# Reading a Binding Site Through an Antibody's Replacements

A phenylalanine in a loop, its aromatic ring within reach of both chains of an antibody, is the most distinctive feature of this site. Around it lie a strand of greasy residues and several charged ones. The target was an exosome protein from *Thermosphaera aggregans*; the binder was an antibody Fv, with a heavy chain (HC) and a light chain (LC). Structures and outcomes alike came from a computer model, so every effect described here is a likely but untested prediction.

Target sequence: MASSREDKRRVVVKSVEVTTSCHSTEDCEKVRTALLNLLPKTLHSDVKISAETLHGFYGNRILLMKTETTNGDLLLKHLAESLSETEKSILSASFKLRYDARTGRLYLRFSKQDAYMGSLRLLDSDDVVKVVVHFSNAKREEEVKTLLRQIGLIR

Starting binder, HC then LC: VH: QVQLVESGGGVVKPGGSLRVSCVVSGFTFSGYAMHWVRQAPGKGLEWVSSISRSGSITNYAESVKGRFTISRDNAKNSLYLQMNSLRAEDTAVYYCAREEISLPSSNLLDPWGQGTLVTVSS VL: QAVVTQPPSVSGAPGQRVIISCTGSGSNGVGSFSVHWYQQLPGTAPKLLIYGNNKRLSGVPDRFSGSKSGTSASLAITGLQAEDEADYYCQSSDLRDRLVFGGGTKLTVL

This is the structural model for those sequences.
């Protein structure tokens, strides 16, 4: 084992934010379930979902739902266990479009309907469950990719 | 009435720093993501930066990467853009704008402030 | 990086119809995300005109309309009036929630 006193800082998952919105035509309990399904069940009892009512142009109500966890390693492992090999290939091929090297953040978008049903499918659309993964010590994009390959989320 | 008022523009030399601010009223500021968009004289609109409702997530255009920092103070209804290592190409009117949520995750901007002019010249 | 292209200018006579195009490259931007349109009158801030591809903001005349197909979006203006002379911008976003503006189109009413 290498010395516990390594001079290099390792890339770590600092936090993960999961957000979605419930519109007036949707069942907000189903939308809440979709959001929760982005997290492993072991985190469900500890997660706090904030919900805030906002109003659009015509006063229409929109419920914004958010949770944040510092157990991002567990969340990423959950994603790696839940995504199909096709989805992982899509994420690998599009990584540069989804990763911001300046802020160390990875942006993922998942189908709300599939998440409600218990499966996770990447969806490049406006109306999604958004996941923002914040990495600390992420100086190089390849260091983040190495971590994600070790987790099994990308190839 | 919803109002966005930018301030802090002025003349600065290349390599210098400047902070522009946007003070808002007429809506619950902490409920909205906010953006900076700039427009060089005689040119088009260029998105610069965004910040989430809580300030926990920030985003930047590649052209300002590493030089600009967006921040907010929800208690003061204020949005900020700290601009460092300024270059001539940063000369522009800087607008603050509220991200509207009338559609799911649509990233549309309404309303906009009237802008503040930043001039970078030797 | 996503790119959104607009013609630099269009013109029409009063009463005529013009179309301003907004074309994106790839699936990032116009192809995947909603397109919004802004009007900028000389010396003023931009104002939202059309959102969600085809929805008019309250108070916008119905002679303004938007549409989207594939990686191309359009703003149509019928019954042109002198006050329509302005710059028009389309805007979409990318997979990282960054906004992408088209280069803008100057509309001249002859």
């Amino acid at each position: 084992m290498a010395s516990s006193r390594e001079d290099k800082r390792r890339v770590v998952v600092k936090s993960v934010e999961v957000t979605t919105s419930c519109h007036s035509t949707e069942d907000c309990e189903k939308v809440r379930t979709a959001l929760l399904n982005l997290l492993p069940k072991t985190l469900h009892s500890d997660v706090k979902i904030s919900a805030e009512t906002l109003h659009g142009f015509y006063g229409n109500r929109i419920l914004l739902m958010k949770t944040e966890t510092t157990n991002g390693d567990l969340l990423l492992k959950h994603l790696a266990e839940s995504l199909s090999e096709t989805e992982k290939s899509i994420l690998s091929a599009s990584f540069k479009l989804r990763y911001d090297a300046r802020t160390g953040r990875l942006y993922l978008r998942f189908s709300k309907q599939d998440a409600y049903m218990g499966s996770l499918r990447l969806l490049d659309s406006d109306d999604v469950v958004k996941v923002v993964v914040h990495f600390s010590n992420a100086k190089r994009e390849e260091e983040v990719k190495t971590l994600l390959r070790q987790i099994g989320l990308i190839r | 009435q919803v109002q966005l008022v930018e301030s802090g523009g002025g003349v600065v030399k290349p390599g210098g720093s400047l902070r522009v601010s946007c003070v808002v009223s007429g809506f619950t500021f902490s409920g909205y993501a906010m953006h900076w968009v700039r427009q060089a004289p005689g040119k088009g609109l260029e998105w610069v930066s965004s910040i989430s409702r809580s300030g926990s997530i920030t985003n930047y255009a590649e052209s300002v990467k590493g030089r600009f920092t967006i921040s907010r103070d929800n208690a003061k209804n204020s949005l900020y853009l700290q601009m460092n290592s300024l270059r001539a190409e940063d000369t522009a009117v800087y607008y603050c704008a509220r991200e509207e949520i009338s559609l799911p995750s649509s990233n549309l901007l309404d309303p906009w402030g009237q802008g503040t002019l930043v001039t970078v010249s030797s | 990086q996503a790119v959104v292209t607009q013609p630099p200018s269009v013109s029409g006579a009063p009463g005529q119809r013009v179309i301003i195009s907004c074309t994106g490259s790839g699936s990032n931007g116009v192809g995947s995300f909603s397109v919004h349109w802004y009007q900028q009158l000389p010396g003023t801030a931009p104002k939202l005109l059309i959102y969600g591809n085809n929805k008019r903001l309250s108070g916008v005349p119905d002679r303004f309309s938007g549409s989207k197909s594939g990686t191309s979006a359009s703003l149509a203006i019928t019954g042109l009036q002198a006050e329509d002379e302005a710059d028009y911008y389309c805007q979409s976003s990318d997979l990282r929630d960054r906004l992408v503006f088209g280069g803008g189109t100057k509309l001249t009413v002859l």

Residues are numbered sequentially along each chain, not by an antibody scheme. The phenylalanine is target Phe57. In the starting design, HC Glu100, Ser102, Leu108 and Asp110 met it from one side, and LC Leu48, Tyr51 and Leu57 from the other. Nearby, HC Ile101 lay against target Leu54 and Ile62, while LC Arg96 paired with target Asp100. Each round tested replacements on the working design, meaning the best so far.

## Round 1: HC leucine 103 to aspartate, HC serine 105 to glycine

With leucine 103 to aspartate and serine 105 to glycine, both in the third HC loop, the predicted hold of the binder on the target tightened. Both replacements were carried forward. The old Leu103 had only grazed target His23, and the new Asp103 made no lasting contact at all. Ser105 had rested on target Asp126, which Gly105 hardly reached, though LC Phe33 now packed there. These contacts do not explain the gain, and the two changes were not separated.

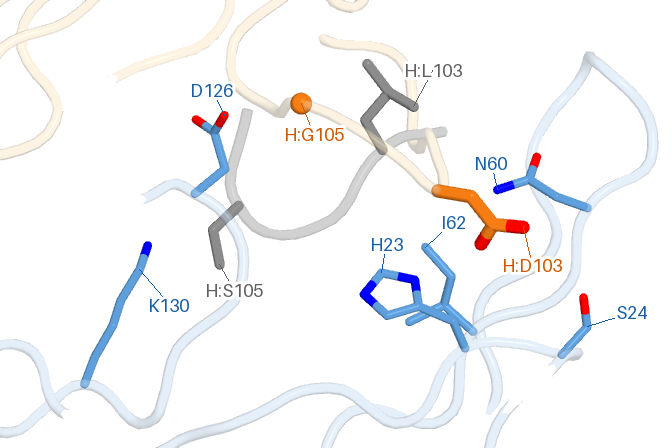
HC leucine 103 to aspartate and serine 105 to glycine, with the old side chains in gray, the new in orange and target residues including His23, Asn60 and Asp126 in blue. These views use one predicted model apiece and draw its polar contacts as dashes; the discussion ignores those that don't recur across predictions.

## Round 2: HC isoleucine 101 to valine, HC glycine 105 to histidine, LC phenylalanine 33 to histidine

According to the structural model, this trio decreased binding to the target, and by a large margin, so the working design stayed as it was. HC Val101 still covered target Leu54 and Ile62, and HC His105 touched Asp126 as lightly as glycine had. The clearest change was in the first LC loop. Phe33 had packed across target Arg109, Asp124, Ser125 and Asp126; His33 hydrogen-bonded to Asp124 and Asp126 but packed only on Asp124. A likely reason is that the smaller, more polar ring gave up broad packing, though the round cannot isolate it.

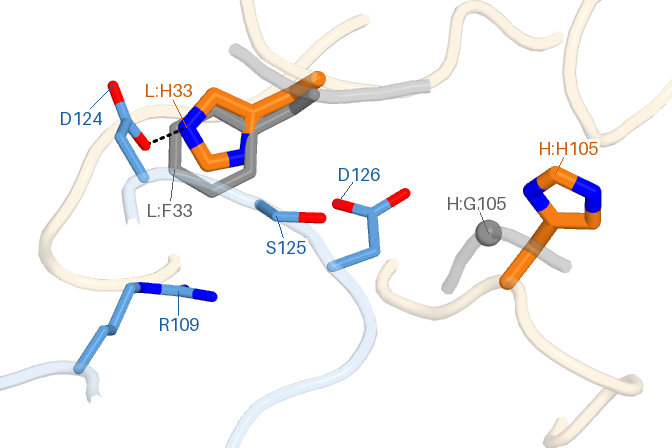
LC phenylalanine 33 to histidine and HC glycine 105 to histidine, beside target Arg109, Asp124, Ser125 and Asp126.

## Round 3: HC tyrosine 32 to phenylalanine, HC serine 102 to proline

Predicted affinity for the target after tyrosine 32 to phenylalanine and serine 102 to proline: reduced. Neither was kept. In the first HC loop, the Tyr32 side chain had hydrogen-bonded to the backbone of target His55. Phenylalanine has no hydroxyl, so that bond went, leaving a faint touch. Pro102, in the third loop, kept only slight contact with His23. Elsewhere, HC Ile101 lost its packing on Leu54, and LC Arg96 its salt bridge with Asp100. The missing hydroxyl probably contributed, but proline's share is unknown.

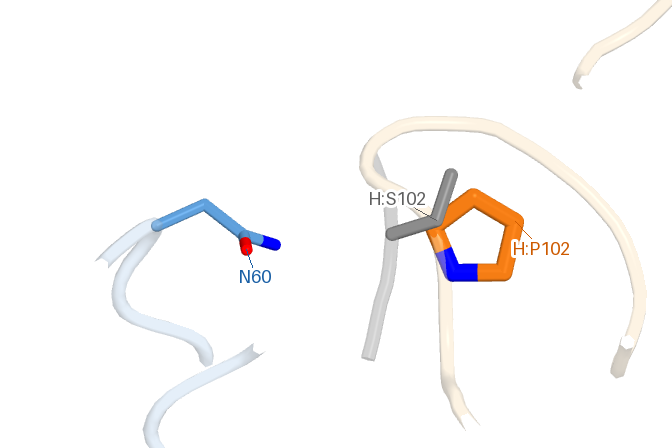
HC serine 102 to proline, with target Asn60.

## Round 4: HC isoleucine 101 to tyrosine, HC proline 104 to glycine, LC arginine 96 to isoleucine

With the working design as the baseline, these three replacements raised predicted affinity for the target, and all were carried forward. HC Tyr101 kept hold of target Leu54 and reached Leu64 instead of Ile62. Position 104 had no lasting contact before or after. In the third LC loop, Arg96 had bonded to the backbone of Tyr99 and formed a salt bridge with Asp100. Ile96 gave up both but still packed on Arg98, Asp100 and Tyr107, while neighboring LC Arg98 took over the pairing with Asp100. That handover may have softened the loss of charge; which replacement brought the gain remains open.

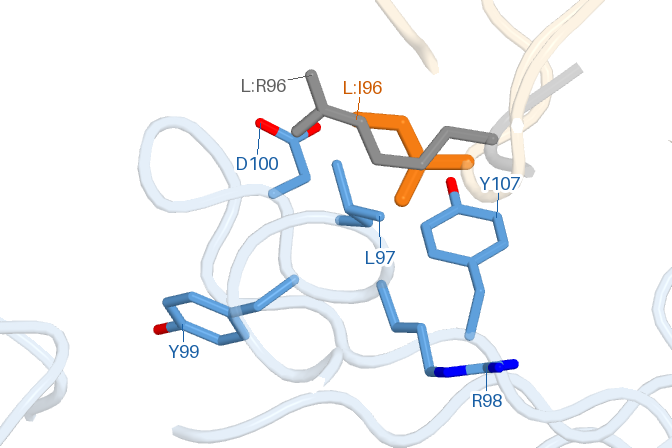
LC arginine 96 to isoleucine, among target Leu97, Arg98, Tyr99, Asp100 and Tyr107.

## Round 5: HC glycine 31 to lysine, HC threonine 58 to aspartate

Entered as a variant, glycine 31 to lysine with threonine 58 to aspartate drew a computed verdict of stabilizing for binding. Both joined the working design. In the first HC loop, Gly31 had scarcely met the target; Lys31 packed on Glu52 and Leu54, and its side chain hydrogen-bonded to the backbone of Thr53. In the second loop, Thr58 had brushed Thr103, whereas Asp58 formed a salt bridge with target Arg105 and a hydrogen bond from its own backbone. HC Arg53 lost its salt bridge with Glu52, yet Asp103 gained a hydrogen bond to Asn60. The new pairing of opposite charges at Arg105 plausibly helped, although the two replacements arrived together.

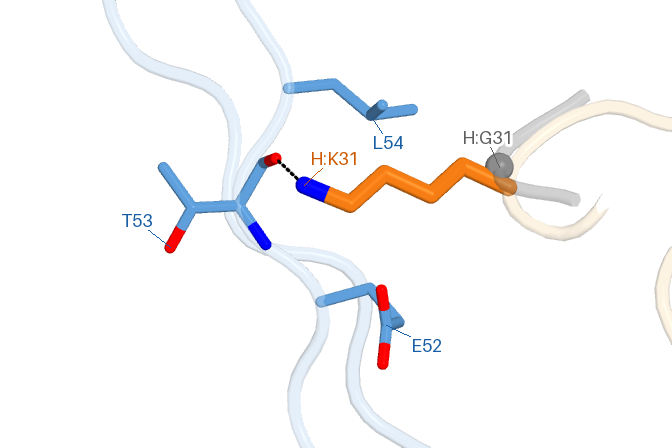
HC glycine 31 to lysine, near target Glu52, Thr53 and Leu54.

## Round 6: HC tyrosine 101 to isoleucine, HC glycine 105 to serine

There was reason to expect, from the model, that tyrosine 101 to isoleucine with glycine 105 to serine made binding to the target neither stronger nor weaker. The working design was retained. Ile101 returned to Leu54 and Ile62, giving up Leu64, and Ser105 met Asp126 as faintly as glycine did. Both side chains at 101 probably suit this greasy strand surface, each covering two of its residues.

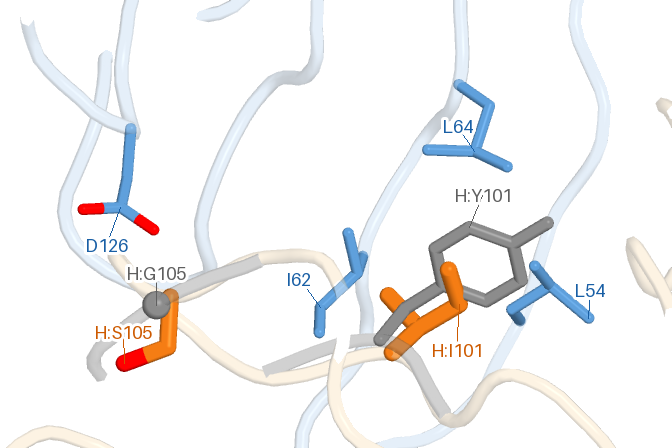
HC tyrosine 101 to isoleucine and glycine 105 to serine, with target Leu54, Ile62, Leu64 and Asp126.

## Round 7: HC serine 56 to glycine, LC tyrosine 51 to leucine, LC leucine 57 to threonine

With these three replacements, the predicted hold of the binder on the target was unchanged, and none was adopted. Gly56 lost the serine side chain's hydrogen bond to target Glu17 but kept the backbone bond to Arg105. LC Leu51 packed on Phe57 and also on Tyr58, and LC Thr57 stayed against Phe57. HC Ser102 and Leu108 drew away from that ring, while the backbone of HC Tyr101 bonded to the backbone of Phe57. Gains and losses may simply have offset one another.

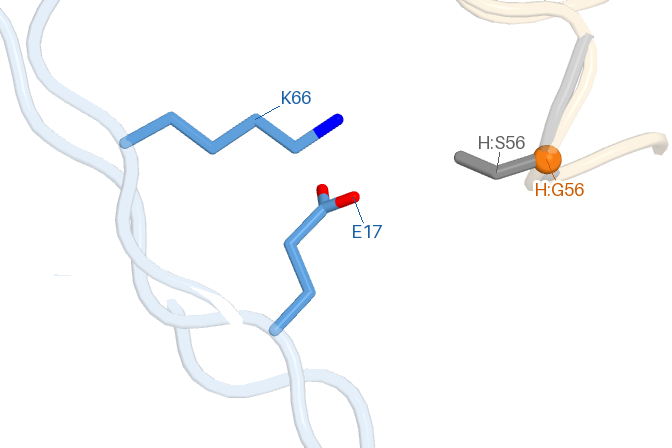
HC serine 56 to glycine, near target Glu17 and Lys66.

## Round 8: HC tyrosine 101 to glycine, LC isoleucine 96 to arginine

According to the structural model, tyrosine 101 to glycine with isoleucine 96 to arginine decreased binding to the target, and neither was kept. Gly101 lost the packing on Leu54 and Leu64. LC Arg96 recovered its salt bridge with Asp100 and its bond to the backbone of Tyr99, yet the pair still fell short. HC Ser56 also lost its backbone bond to Arg105. Glycine has no side chain to cover the greasy strand, a probable part of the cost.

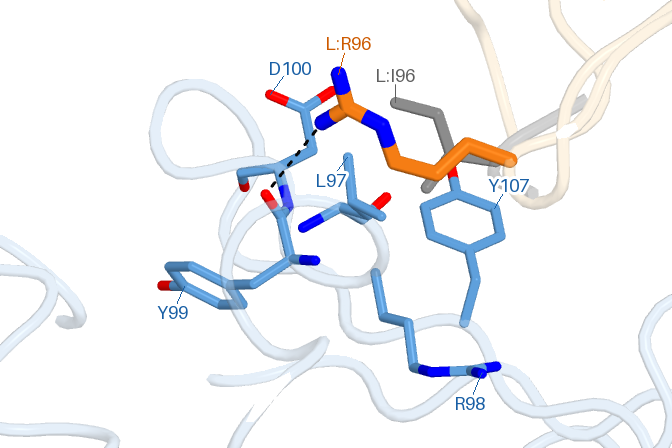
LC isoleucine 96 to arginine, with target Leu97, Arg98, Tyr99, Asp100 and Tyr107.

## Round 9: HC asparagine 59 to aspartate, HC serine 102 to valine, LC tyrosine 51 to arginine

Predicted affinity for the target after these three replacements: reduced. The working design stood. HC Asn59 had lightly touched Asp100 and Tyr107; Asp59 set a negative charge close to negative Asp100. HC Val102 left Phe57, and LC Arg51 moved from Phe57 to Tyr58. HC Lys31 also lost its bond to the backbone of Thr53. Repulsion between like charges is one plausible reason, but the round cannot single it out.

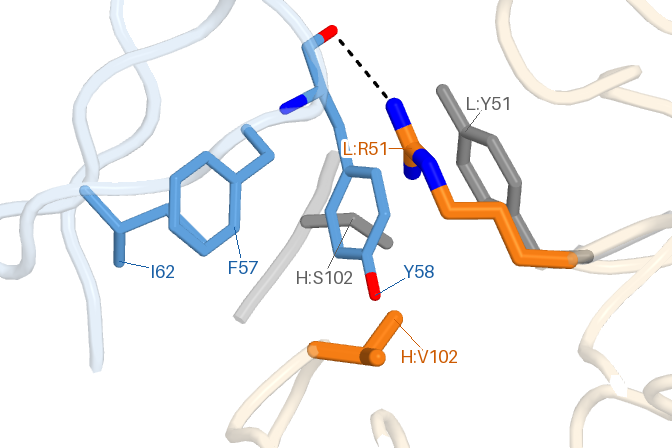
HC serine 102 to valine and LC tyrosine 51 to arginine, around target Phe57, Tyr58 and Ile62.

## Round 10: HC serine 56 to histidine, LC arginine 98 to histidine

With the working design as the baseline, serine 56 to histidine and arginine 98 to histidine kept predicted affinity for the target at baseline. Neither was carried forward. HC His56 exchanged the hydrogen bond to Glu17 for one to Glu68 and kept its backbone bond to Arg105. LC His98 lost the salt bridge with Asp100, leaving a glancing touch. HC Asp103 lost bonds to His23 and Asn60, while HC Asn59 gained one to Tyr107. The new bonds may have made up for those lost.

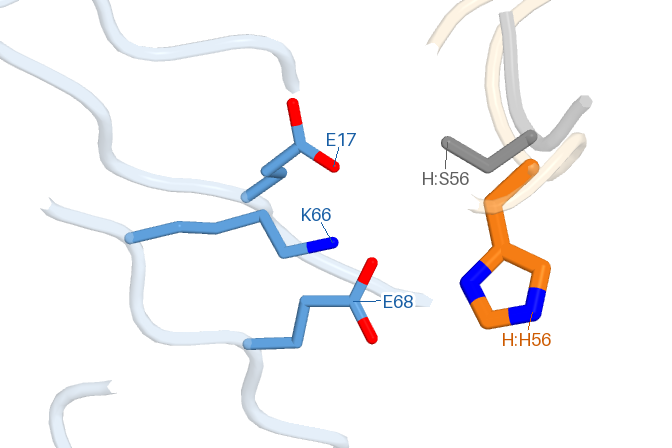
HC serine 56 to histidine, near target Glu17, Lys66 and Glu68.

## Round 11: LC isoleucine 96 to valine, LC arginine 98 to lysine

Entered as a variant, isoleucine 96 to valine with arginine 98 to lysine was computed to be neutral for binding, and the working design went on unaltered. Val96 still packed on Arg98, Asp100 and Tyr107, adding Tyr99. Lys98 kept the salt bridge with Asp100. Both replacements preserved the character of the side chain, greasy at 96 and positive at 98, which fits the flat result.

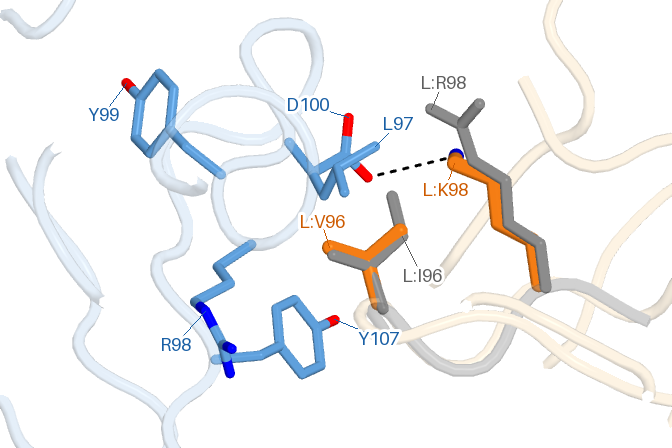
LC isoleucine 96 to valine and arginine 98 to lysine, with target Leu97, Arg98, Tyr99, Asp100 and Tyr107.

## Round 12: HC tyrosine 101 to alanine, LC arginine 56 to serine

The model gave reason to expect that tyrosine 101 to alanine with arginine 56 to serine made binding to the target neither stronger nor weaker. Neither was adopted. Ala101 held on to Leu54 but lost Leu64, and HC Ser102 came away from Phe57. LC Ser56 kept the hydrogen bond to Tyr58, which the backbone makes. Even a small greasy side chain at 101 may be enough to keep the Leu54 contact.

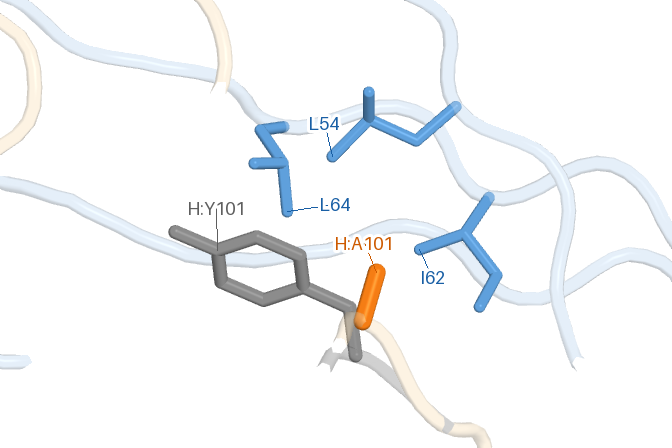
HC tyrosine 101 to alanine, facing target Leu54, Ile62 and Leu64.

## Round 13: HC aspartate 110 to phenylalanine, LC serine 32 to proline

With aspartate 110 to phenylalanine and serine 32 to proline, the predicted hold of the binder on the target was unchanged, so the working design remained. HC Phe110 packed on target Phe57, as Asp110 had, and LC Pro32 rested on Asp124, as Ser32 had. The preserved contacts fit the level outcome, even though an added aromatic ring beside Phe57 might have looked promising.

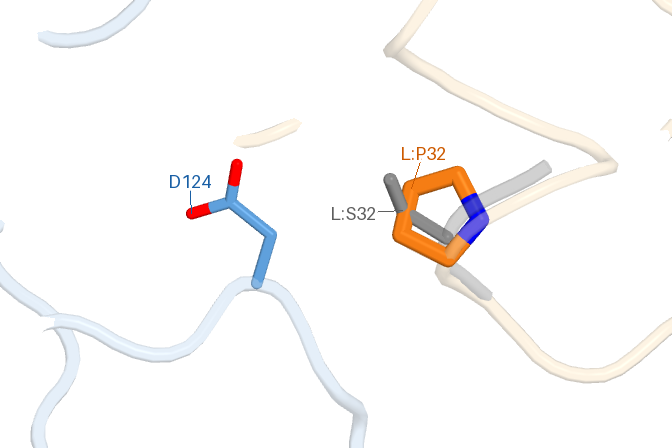
LC serine 32 to proline, beside target Asp124.

## Round 14: HC isoleucine 57 to serine, HC aspartate 103 to leucine, LC isoleucine 96 to arginine

According to the structural model, these three replacements decreased binding to the target, and none was kept. HC Ile57, in the second loop, had packed on Glu17, Arg105 and Val132; Ser57 barely met Arg105. HC Asp103 had hydrogen-bonded to His23, Ser24 and Asn60, while Leu103 packed on Tyr58 instead. LC Arg96 again paired with Asp100. The smaller, polar serine probably gave up useful packing, but the share of each replacement is unresolved.

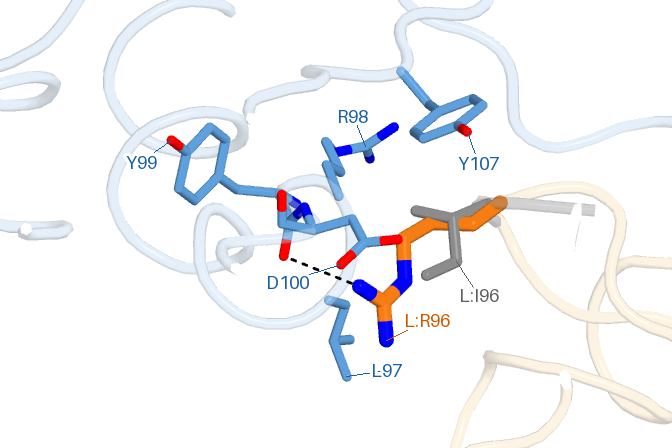
LC isoleucine 96 to arginine, with target Leu97, Arg98, Tyr99, Asp100 and Tyr107.

## The design that stood at the end

The overall best was the working design from Round 5, predicted to bind far better than the start. It carried HC Lys31, Asp58, Tyr101, Asp103, Gly104 and Gly105, and LC Ile96.

Final binder, HC then LC: VH: QVQLVESGGGVVKPGGSLRVSCVVSGFTFSKYAMHWVRQAPGKGLEWVSSISRSGSIDNYAESVKGRFTISRDNAKNSLYLQMNSLRAEDTAVYYCAREEYSDGGSNLLDPWGQGTLVTVSS VL: QAVVTQPPSVSGAPGQRVIISCTGSGSNGVGSFSVHWYQQLPGTAPKLLIYGNNKRLSGVPDRFSGSKSGTSASLAITGLQAEDEADYYCQSSDLIDRLVFGGGTKLTVL

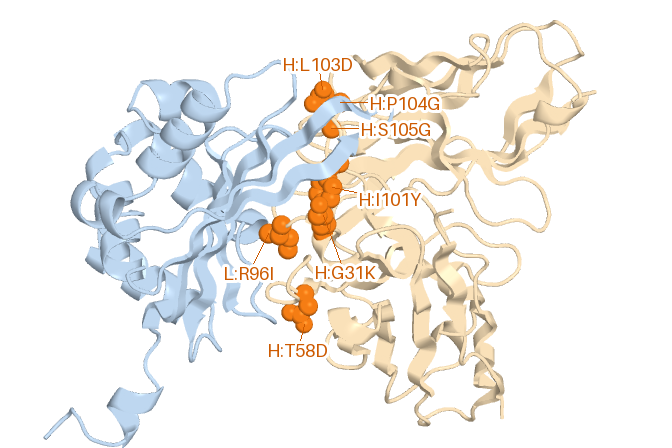
The whole final complex, target in pale blue and binder in pale orange, with the side chains that differ from the start as orange spheres.

## What this target wants from a binder

The predictions favor a greasy side chain at HC 101 against Leu54: tyrosine and isoleucine ranked alike, alanine held level, and glycine appeared in a weaker design. At LC 96 they favor isoleucine or valine. Arginine there came with a loss twice, despite its salt bridge, though never alone.

Charge seems best matched to its neighbor: HC Asp58 facing Arg105, and HC Lys31 beside Glu52. HC Asp59, near Asp100, is better avoided. HC Asp103 offers hydrogen bonds to His23, Ser24 and Asn60, and a return to leucine came with a loss, again in company.

LC Phe33, HC Tyr32, HC Ile57 and HC Ser102 are best left alone, since every design that changed them ranked lower, although other replacements were always present. HC 56, LC 98 and several positions around Phe57 look more forgiving, and offer room to vary without much predicted cost.